# Nanobody mutations against an HK97 gp10 family phage protein

The target is an HK97 gp10 family phage protein from Micromonosporaceae.

Target sequence: MARTKITFKPGALERIGRQAVEQFNAKMQPVMDEVFEECSGRPVGEVKPVLARHWTAGGGKPIPEPQLTRWAELISGGQRIVLRNGG

Starting nanobody, numbered sequentially: QVQLQESGGGLVQAGGSLRLSCAASGQTLSSYTVGWFRQAPGKEREFVALISKIGDRTYYADSVQGRFTISRDNAETTVYLQMNSLKPEDTAVYYCAATNYGRTTTESDYHYWGQGTQVTVSS

Backbone model:
């Protein structure tokens, strides 16, 4: 399965510490996997609303452009997004 | 192109079991959602089971839930449908199909199809 690893650091949680970012990403990884499960490979226009809806329902702040489109393009291309804490 | 071949069909008594196989020639199925569909005489083809691109996630039609199990082999070149507690209503031609989409039970979303294998369950 093709994967693209994304280091996601929500700004407010990053200021609190690494453990808070790890907990958020661990919570949100199932959310991203559900988006992939529902609509990977489909056209970007079908992926974007699914991604936006699941992300905010899972506790994330709305994803701004161009990041929303970029993530949707990865999912549309069959790339599973893996949230990392950073390197 | 993915080429799919079903095998394992046959005649079985009600209450019995069969295992169907769906093999890809020349490549793995690891990047594909793989589904089984079936068509009984005089009926439309219907969804049976799928195993999604995300590892071991599986989904089943209500009519087979708890009796059928879909899985992949370790090499991910073959997908299996273990059919237990078979009923005469399970009599059909069974097709395997693959798509690069995520989870879908919609027949038209599947891009590659096998030729089908007959399963006949006698009472």
């Amino acid at each position: 399965m093709a994967r693209t690893k994304i280091t996601f650091k929500p700004g407010a949680l990053e200021r609190i510490g690494r453990q808070a970012v790890e907990q958020f990403n661990a919570k949100m990884q199932p959310v991203m996997d559900e988006v992939f499960e529902e609509c990977s490979g489909r056209p970007v226009g079908e992926v974007k609303p699914v991604l936006a809806r699941h992300w905010t329902a899972g506790g994330g702040k709305p994803i701004p452009e161009p990041q929303l489109t970029r993530w949707a393009e990865l999912i549309s291309g069959g790339q599973r997004i893996v949230l990392r804490n950073g390197g | 192109q993915v080429q799919l071949q079903e095998s394992g069909g046959g005649l079985v008594q009600a209450g019995g079991s069969l295992r169907l196989s769906c093999a890809a020639s020349g490549q793995t199925l690891s990047s594909y959602t793989v589904g089984w569909f079936r068509q009984a005489p005089g009926k439309e083809r219907e969804f049976v089971a799928l195993i999604s691109k995300i590892g071991d996630r599986t989904y089943y039609a209500d009519s087979v839930q708890g009796r059928f199990t879909i899985s992949r082999d370790n090499a991910e070149t073959t997908v299996y449908l273990q059919m237990n507690s078979l009923k005469p209503e399970d009599t059909a031609v069974y097709y395997c199909a693959a798509t690069n989409y995520g989870r879908t039970t919609t027949e038209s979303d599947y891009h590659y199809w096998g030729q089908g294998t007959q399963v006949t369950v006698s009472s």

Every structure and binding effect described here is computed rather than measured.

## Y101V/R103F

What happens when two CDR3 residues become hydrophobic?

Affinity is expected to fall sharply, so the parent sequence stays. Its Tyr101 packs against target Gly41 and Arg42, while Arg103 forms a salt bridge with target Glu34 and a backbone hydrogen bond with Glu37. Valine is shorter and phenylalanine uncharged, but the variant has no reliable pose to show which matters.

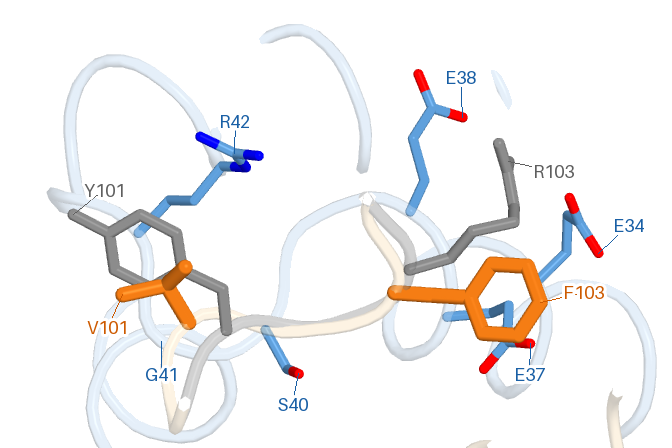
Y101V/R103F overlaid on the parent pose near target Glu34, Glu37 and Arg42, with old side chains gray, new ones orange and target residues blue. Throughout, dashed lines are the polar contacts of just the one model drawn; a bond that most other predictions lack is treated as absent in the text.

## D56S/T105E/D109E

How does rearranging the acidic residues in CDR2 and CDR3 affect binding?

It is expected to enhance affinity, and this design becomes the parent sequence. Glu109 keeps Asp109's salt bridge to target Arg42, while binder positions 56 and 105 make no lasting contact before or after. Binder Arg103 loses its salt bridge, and Gly102 one of its two hydrogen bonds to target Ser40, so the contacts do not explain the gain.

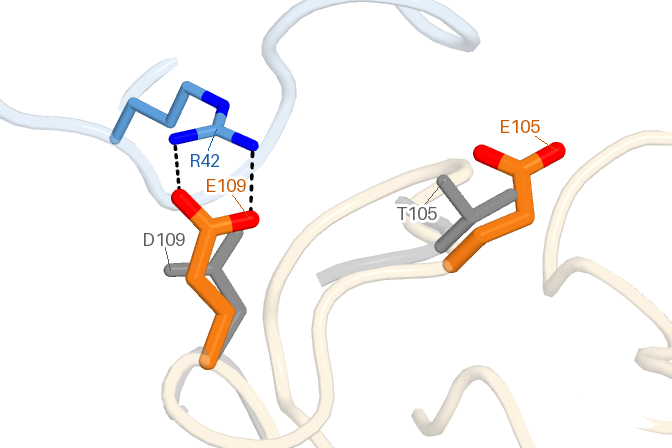
D109E and T105E with target Arg42.

## I54P/N100F

What does proline in CDR2 do alongside phenylalanine in CDR3?

The pair is expected to reduce affinity and is dropped. Ile54 packs on target Phe36 and Glu37; proline keeps Phe36 but trades Glu37 for Met1 and Arg80. Binder Lys53 loses its hydrogen bond to target Ser40, perhaps because proline constrains the loop. Phe100, like the asparagine it replaces, only grazes the target.

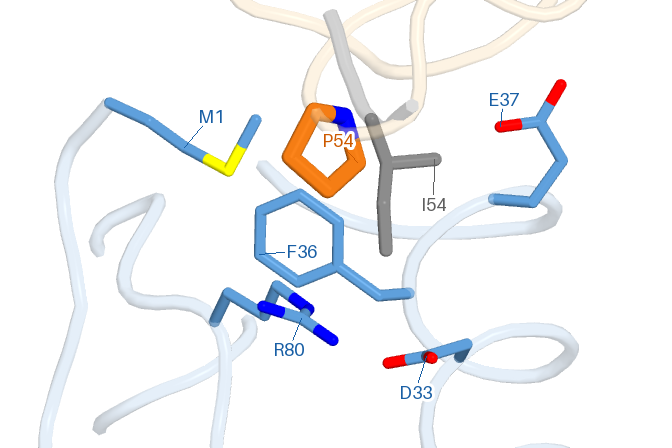
I54P with target Met1, Phe36, Glu37 and Arg80.

## I54T

How does threonine alone fare at this CDR2 position?

Reduced affinity is expected, and Ile54 stays. The smaller, more polar threonine gives up target Phe36 and Glu37 and packs only on Met1. Losing cover over the aromatic ring is a plausible cost.

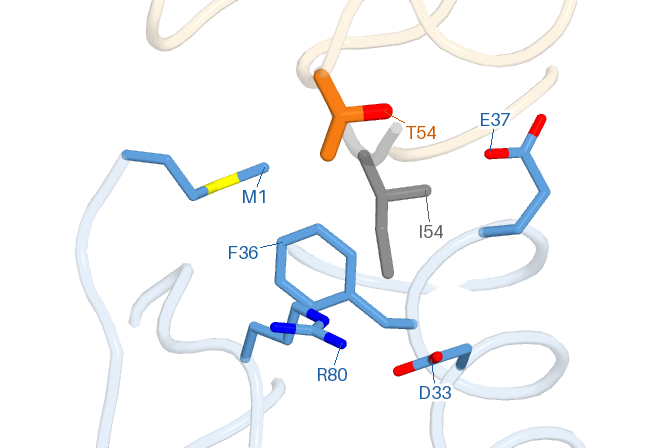
I54T with target Met1, Phe36 and Glu37.

## G55I

What follows from giving the neighboring glycine a side chain?

This mutation is expected to enhance affinity and joins the parent sequence. Gly55 has no persistent contact, whereas isoleucine packs against target Asp33 and Phe36. The added hydrophobic contact probably outweighs binder Ile54's lost packing on target Glu37.

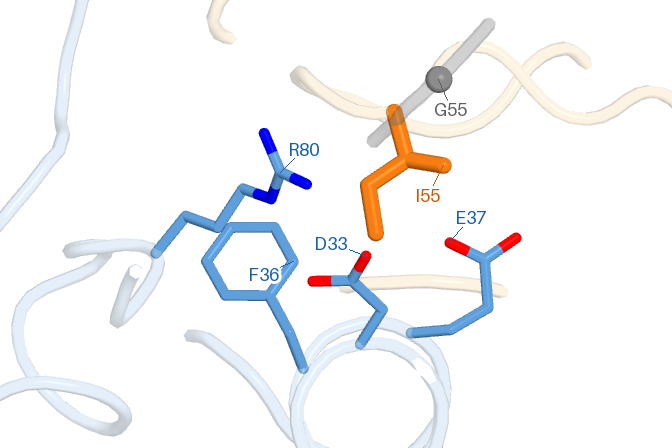
G55I with target Asp33 and Phe36.

## I54V/I55R/Y101I

What if both CDR2 isoleucines change along with Tyr101?

A large reduction in affinity is expected, and the parent sequence is kept. No dependable pose emerges. The mutations shorten one group touching target Phe36, put a charge on another, and remove the ring lying on target Gly41 and Arg42. Any of these could contribute.

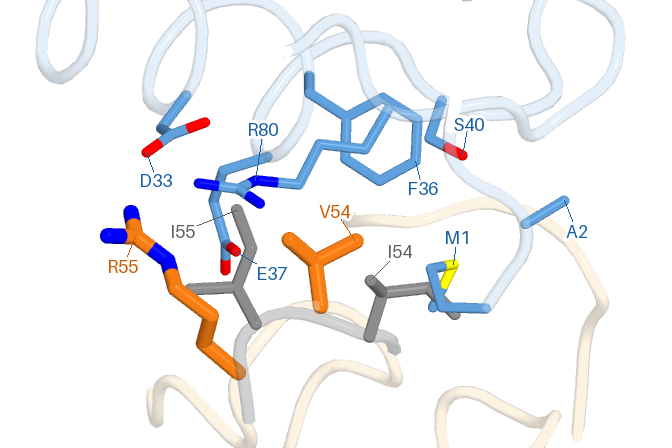
I54V/I55R near target Asp33, Phe36 and Arg80.

## K53R/I54T

How does threonine at 54 behave with arginine before it and Ile55 after it?

Here the pair is expected to enhance affinity, and both mutations carry forward. Arg53 keeps lysine's packing on target Phe36 but loses its Ser40 contacts, while binder Gly102 regains its second hydrogen bond to that serine. Thr54 retains isoleucine's contacts with target Phe36 and Arg80, though not Ala2. Threonine's earlier cost may depend on its neighbors, but neither mutation can be credited alone.

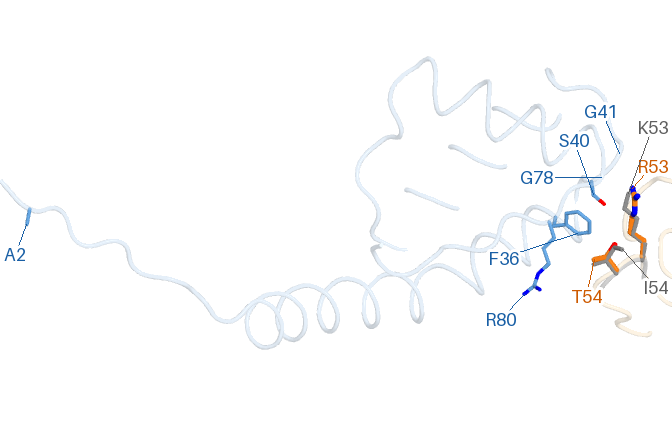
K53R/I54T with target Phe36, Ser40 and Arg80.

## E109R

What does reversing this CDR3 charge do?

It is expected to reduce affinity greatly, so Glu109 stays. The salt bridge to target Arg42 disappears, and Arg109 instead hydrogen-bonds to the backbone of target Ser40 and Gly41. The nanobody shifts, taking Thr54 and Ile55 off target Phe36. Repulsion between the two arginines is a likely cause.

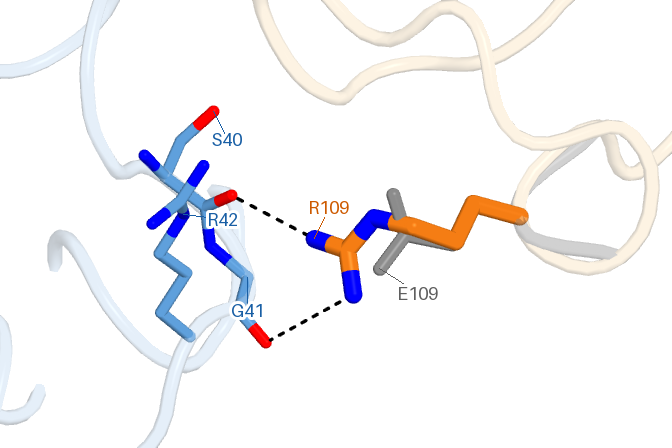
E109R with target Ser40, Gly41 and Arg42, the old binder overlaid on the new pose.

## R53K/R103K/T104S

Do three conservative mutations in CDR2 and CDR3 matter?

Together they are expected to reduce affinity and are not kept. Lys103 preserves arginine's contacts with target Glu37, and binder position 104 still only brushes target Arg42. Lys53 recovers its hydrogen bond to target Ser40 as binder Gly102 loses one. This reverses the exchange seen with K53R/I54T, suggesting that Gly102 is the more useful partner for that serine.

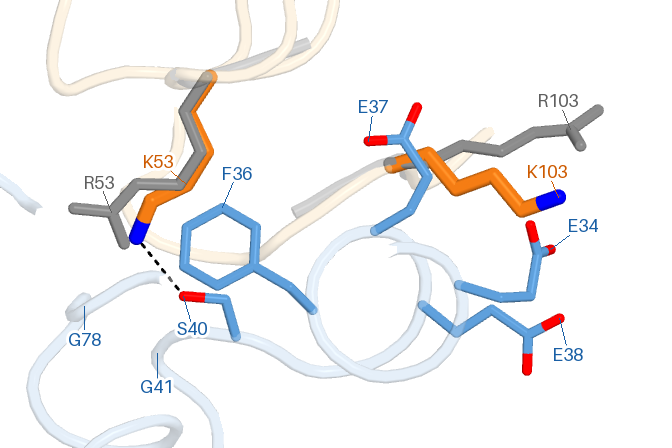
R53K/R103K with target Phe36, Glu37 and Ser40.

## R53D/N100E/Y101H

What comes of adding two acids and a histidine to the loops?

Affinity is expected to drop steeply, leaving the parent sequence unchanged. The variant cannot be placed with confidence. Aspartate lacks the long chain that Arg53 lays on target Phe36, and histidine is smaller than Tyr101. The new negative charges may also suit this acid-rich surface poorly.

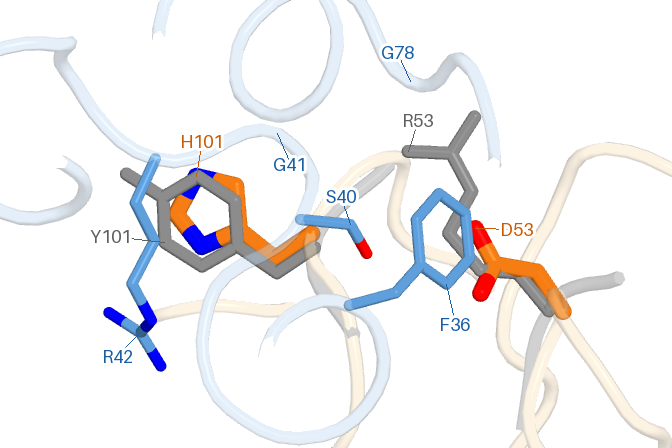
R53D/Y101H overlaid on the parent pose near target Phe36, Gly41 and Arg42.

## Y59R/G102L/T104D

How does the nanobody respond to arginine in CDR2 with leucine and aspartate in CDR3?

Much lower affinity is expected, and the design is discarded. Its pose is uncertain. In the parent sequence, Tyr59 packs on and hydrogen-bonds to target Glu37, and Gly102 brings its backbone against target Ser40. Leucine might obstruct that close approach, though its effect is not isolated.

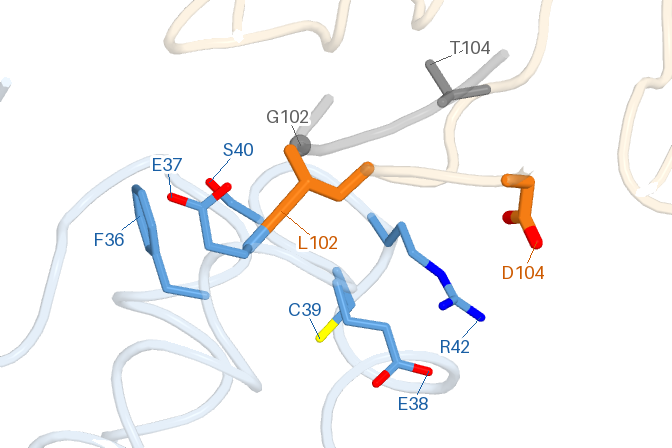
G102L/T104D near target Glu37, Ser40 and Arg42.

## N100D/R103Y

What about aspartate and tyrosine at these two CDR3 positions?

They are expected to reduce affinity severely and are left behind. Asn100 hardly contacts the target, but Arg103 lies against target Glu37. Removing a positive charge while adding a negative one could be unfavorable beside the acidic helix, although no credible pose is available to check this.

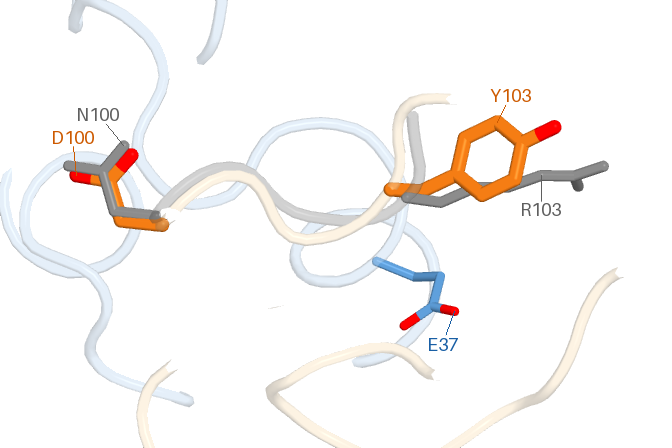
N100D/R103Y overlaid on the parent pose near target Glu37.

## I55V/Y101R/G102P

What results from valine in CDR2 and an arginine–proline pair in CDR3?

The expected result is a major reduction in affinity, so the parent sequence stands. No pose is well supported. Proline lacks the backbone NH that Gly102 can offer target Ser40, Arg101 would bring positive charge toward target Arg42, and valine has less reach toward target Phe36.

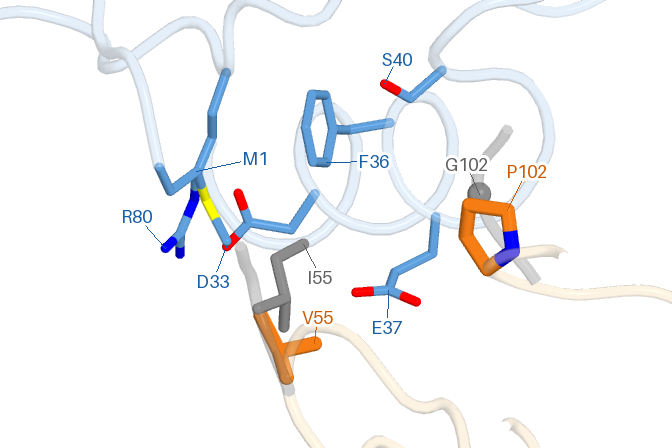
I55V/G102P near target Asp33, Phe36 and Ser40.

## I55L/Y59R/Y101W

How do an isomer swap and two tyrosine replacements combine?

They are expected to reduce affinity markedly, and none is adopted. Leucine and tryptophan preserve chemical character but alter the shapes offered to target Phe36 and Arg42, while Arg59 removes the phenol that bonds to target Glu37. Without a trustworthy pose, the cause remains open.

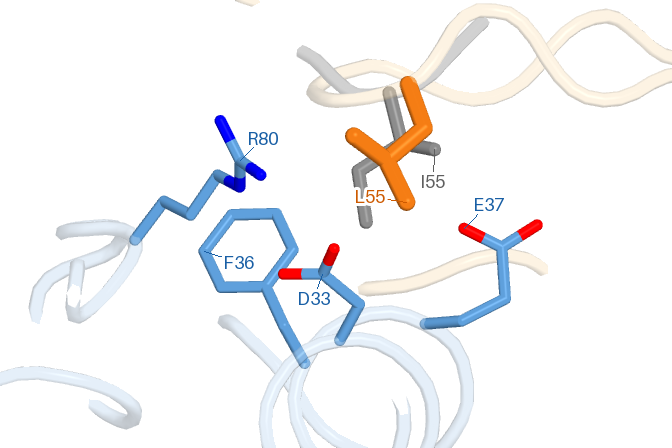
I55L overlaid on the parent pose near target Asp33 and Phe36.

## S52A

What is one hydroxyl in CDR2 worth?

Removing it is expected to reduce affinity, so Ser52 remains. Serine hydrogen-bonds to target Glu37, which alanine scarcely reaches. Binder Ile55 gains packing on target Arg80, apparently too little to compensate. This single mutation gives fairly direct support for the hydrogen bond's value.

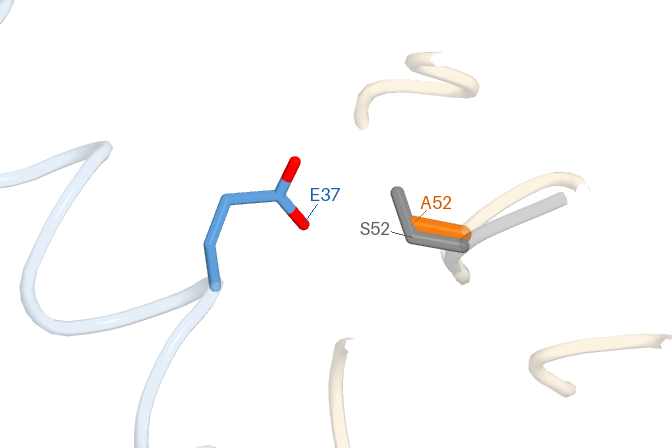
S52A with target Glu37.

## Y101F/G102E/R103K

What happens when three consecutive CDR3 residues change?

A steep reduction in affinity is expected, and the design is set aside with no convincing pose. Phenylalanine keeps the ring, and Lys103 has already maintained the target Glu37 contacts in another design. Suspicion therefore falls on Glu102, which adds bulk and charge beside target Ser40, though this is an inference.

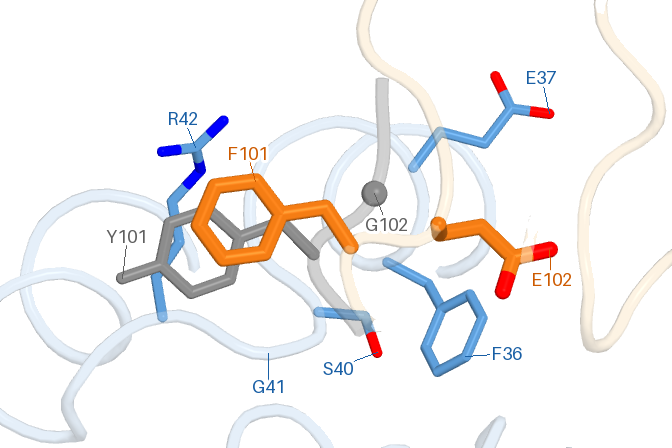
Y101F/G102E near target Ser40, Gly41 and Arg42.

## N100T/Y101Q

How do threonine and glutamine fare side by side in CDR3?

Affinity is expected to be greatly reduced, and the parent sequence is retained. Thr100, like asparagine, only skims target Ser40 and Gly41. Gln101 hydrogen-bonds to target Arg42 but loses tyrosine's packing on Gly41 and Arg42. A flat ring probably serves this loop better than a flexible polar side chain.

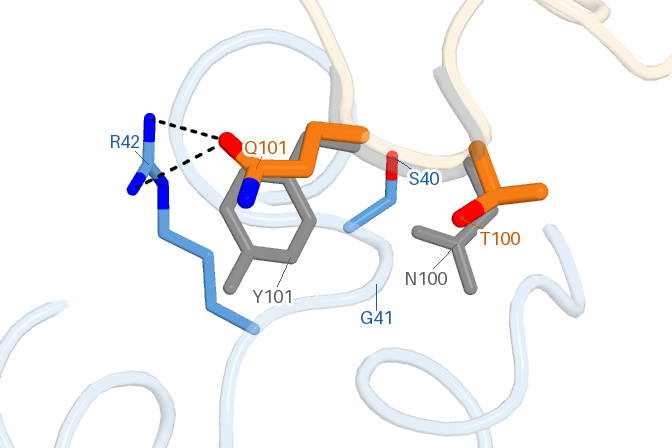
N100T/Y101Q with target Ser40, Gly41 and Arg42.

## R57G/G102L/R103L

What if two arginines and a glycine are replaced across CDR2 and CDR3?

This is expected to reduce affinity drastically and is not carried forward. The pose is unresolved. Glycine cannot make Arg57's salt bridge to target Glu34, both arginines that pack on target Glu37 are gone, and Leu102 may crowd target Ser40.

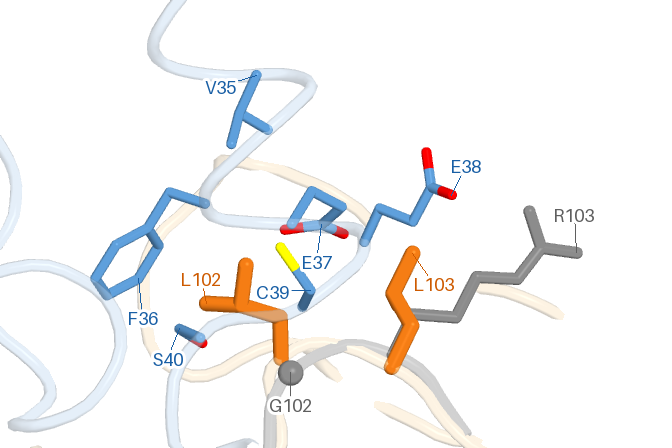
G102L/R103L overlaid on the parent pose near target Glu37 and Ser40.

## What this target wants from a binder

The best design is the one made by K53R/I54T, carrying K53R/I54T/G55I/D56S/T105E/D109E in all. Its modelled interface is confident, and it is expected to have much higher affinity than the starting nanobody.

Final sequence: QVQLQESGGGLVQAGGSLRLSCAASGQTLSSYTVGWFRQAPGKEREFVALISRTISRTYYADSVQGRFTISRDNAETTVYLQMNSLKPEDTAVYYCAATNYGRTETESEYHYWGQGTQVTVSS

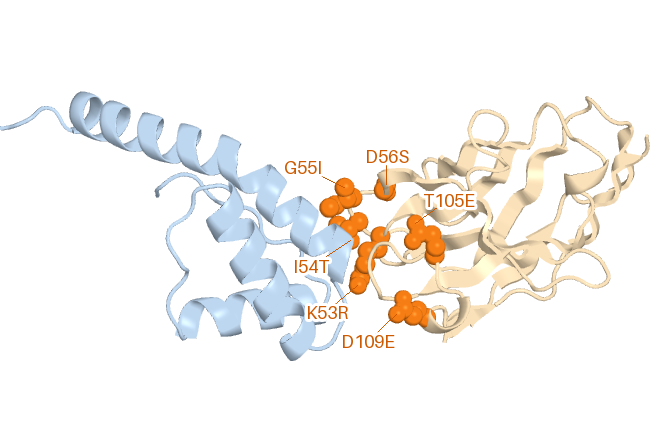
The final complex, with the target pale blue, the binder pale orange and side chains that differ from the start as orange spheres.

On the target's acidic helix, the predictions favor hydrogen-bond donors and positive charge. Binder Ser52 and Tyr59 bond to target Glu37, Arg57 pairs with target Glu34, and Arg103 meets Glu37 through packing and a backbone hydrogen bond. Target Phe36 favors nonpolar cover, supplied by binder Ile55 together with Arg53 and Thr54.

At the target's Ser40–Arg42 loop, the predictions favor tyrosine at binder position 101, glycine at 102 for close backbone bonding, and an acid at 109 opposite Arg42.

Single mutations argue against positive charge at binder position 109, losing the Ser52 hydroxyl, and giving up packing on target Phe36. Replacing Tyr101 or Gly102 also looks best avoided: every such design has far lower predicted affinity, although each carries other mutations too.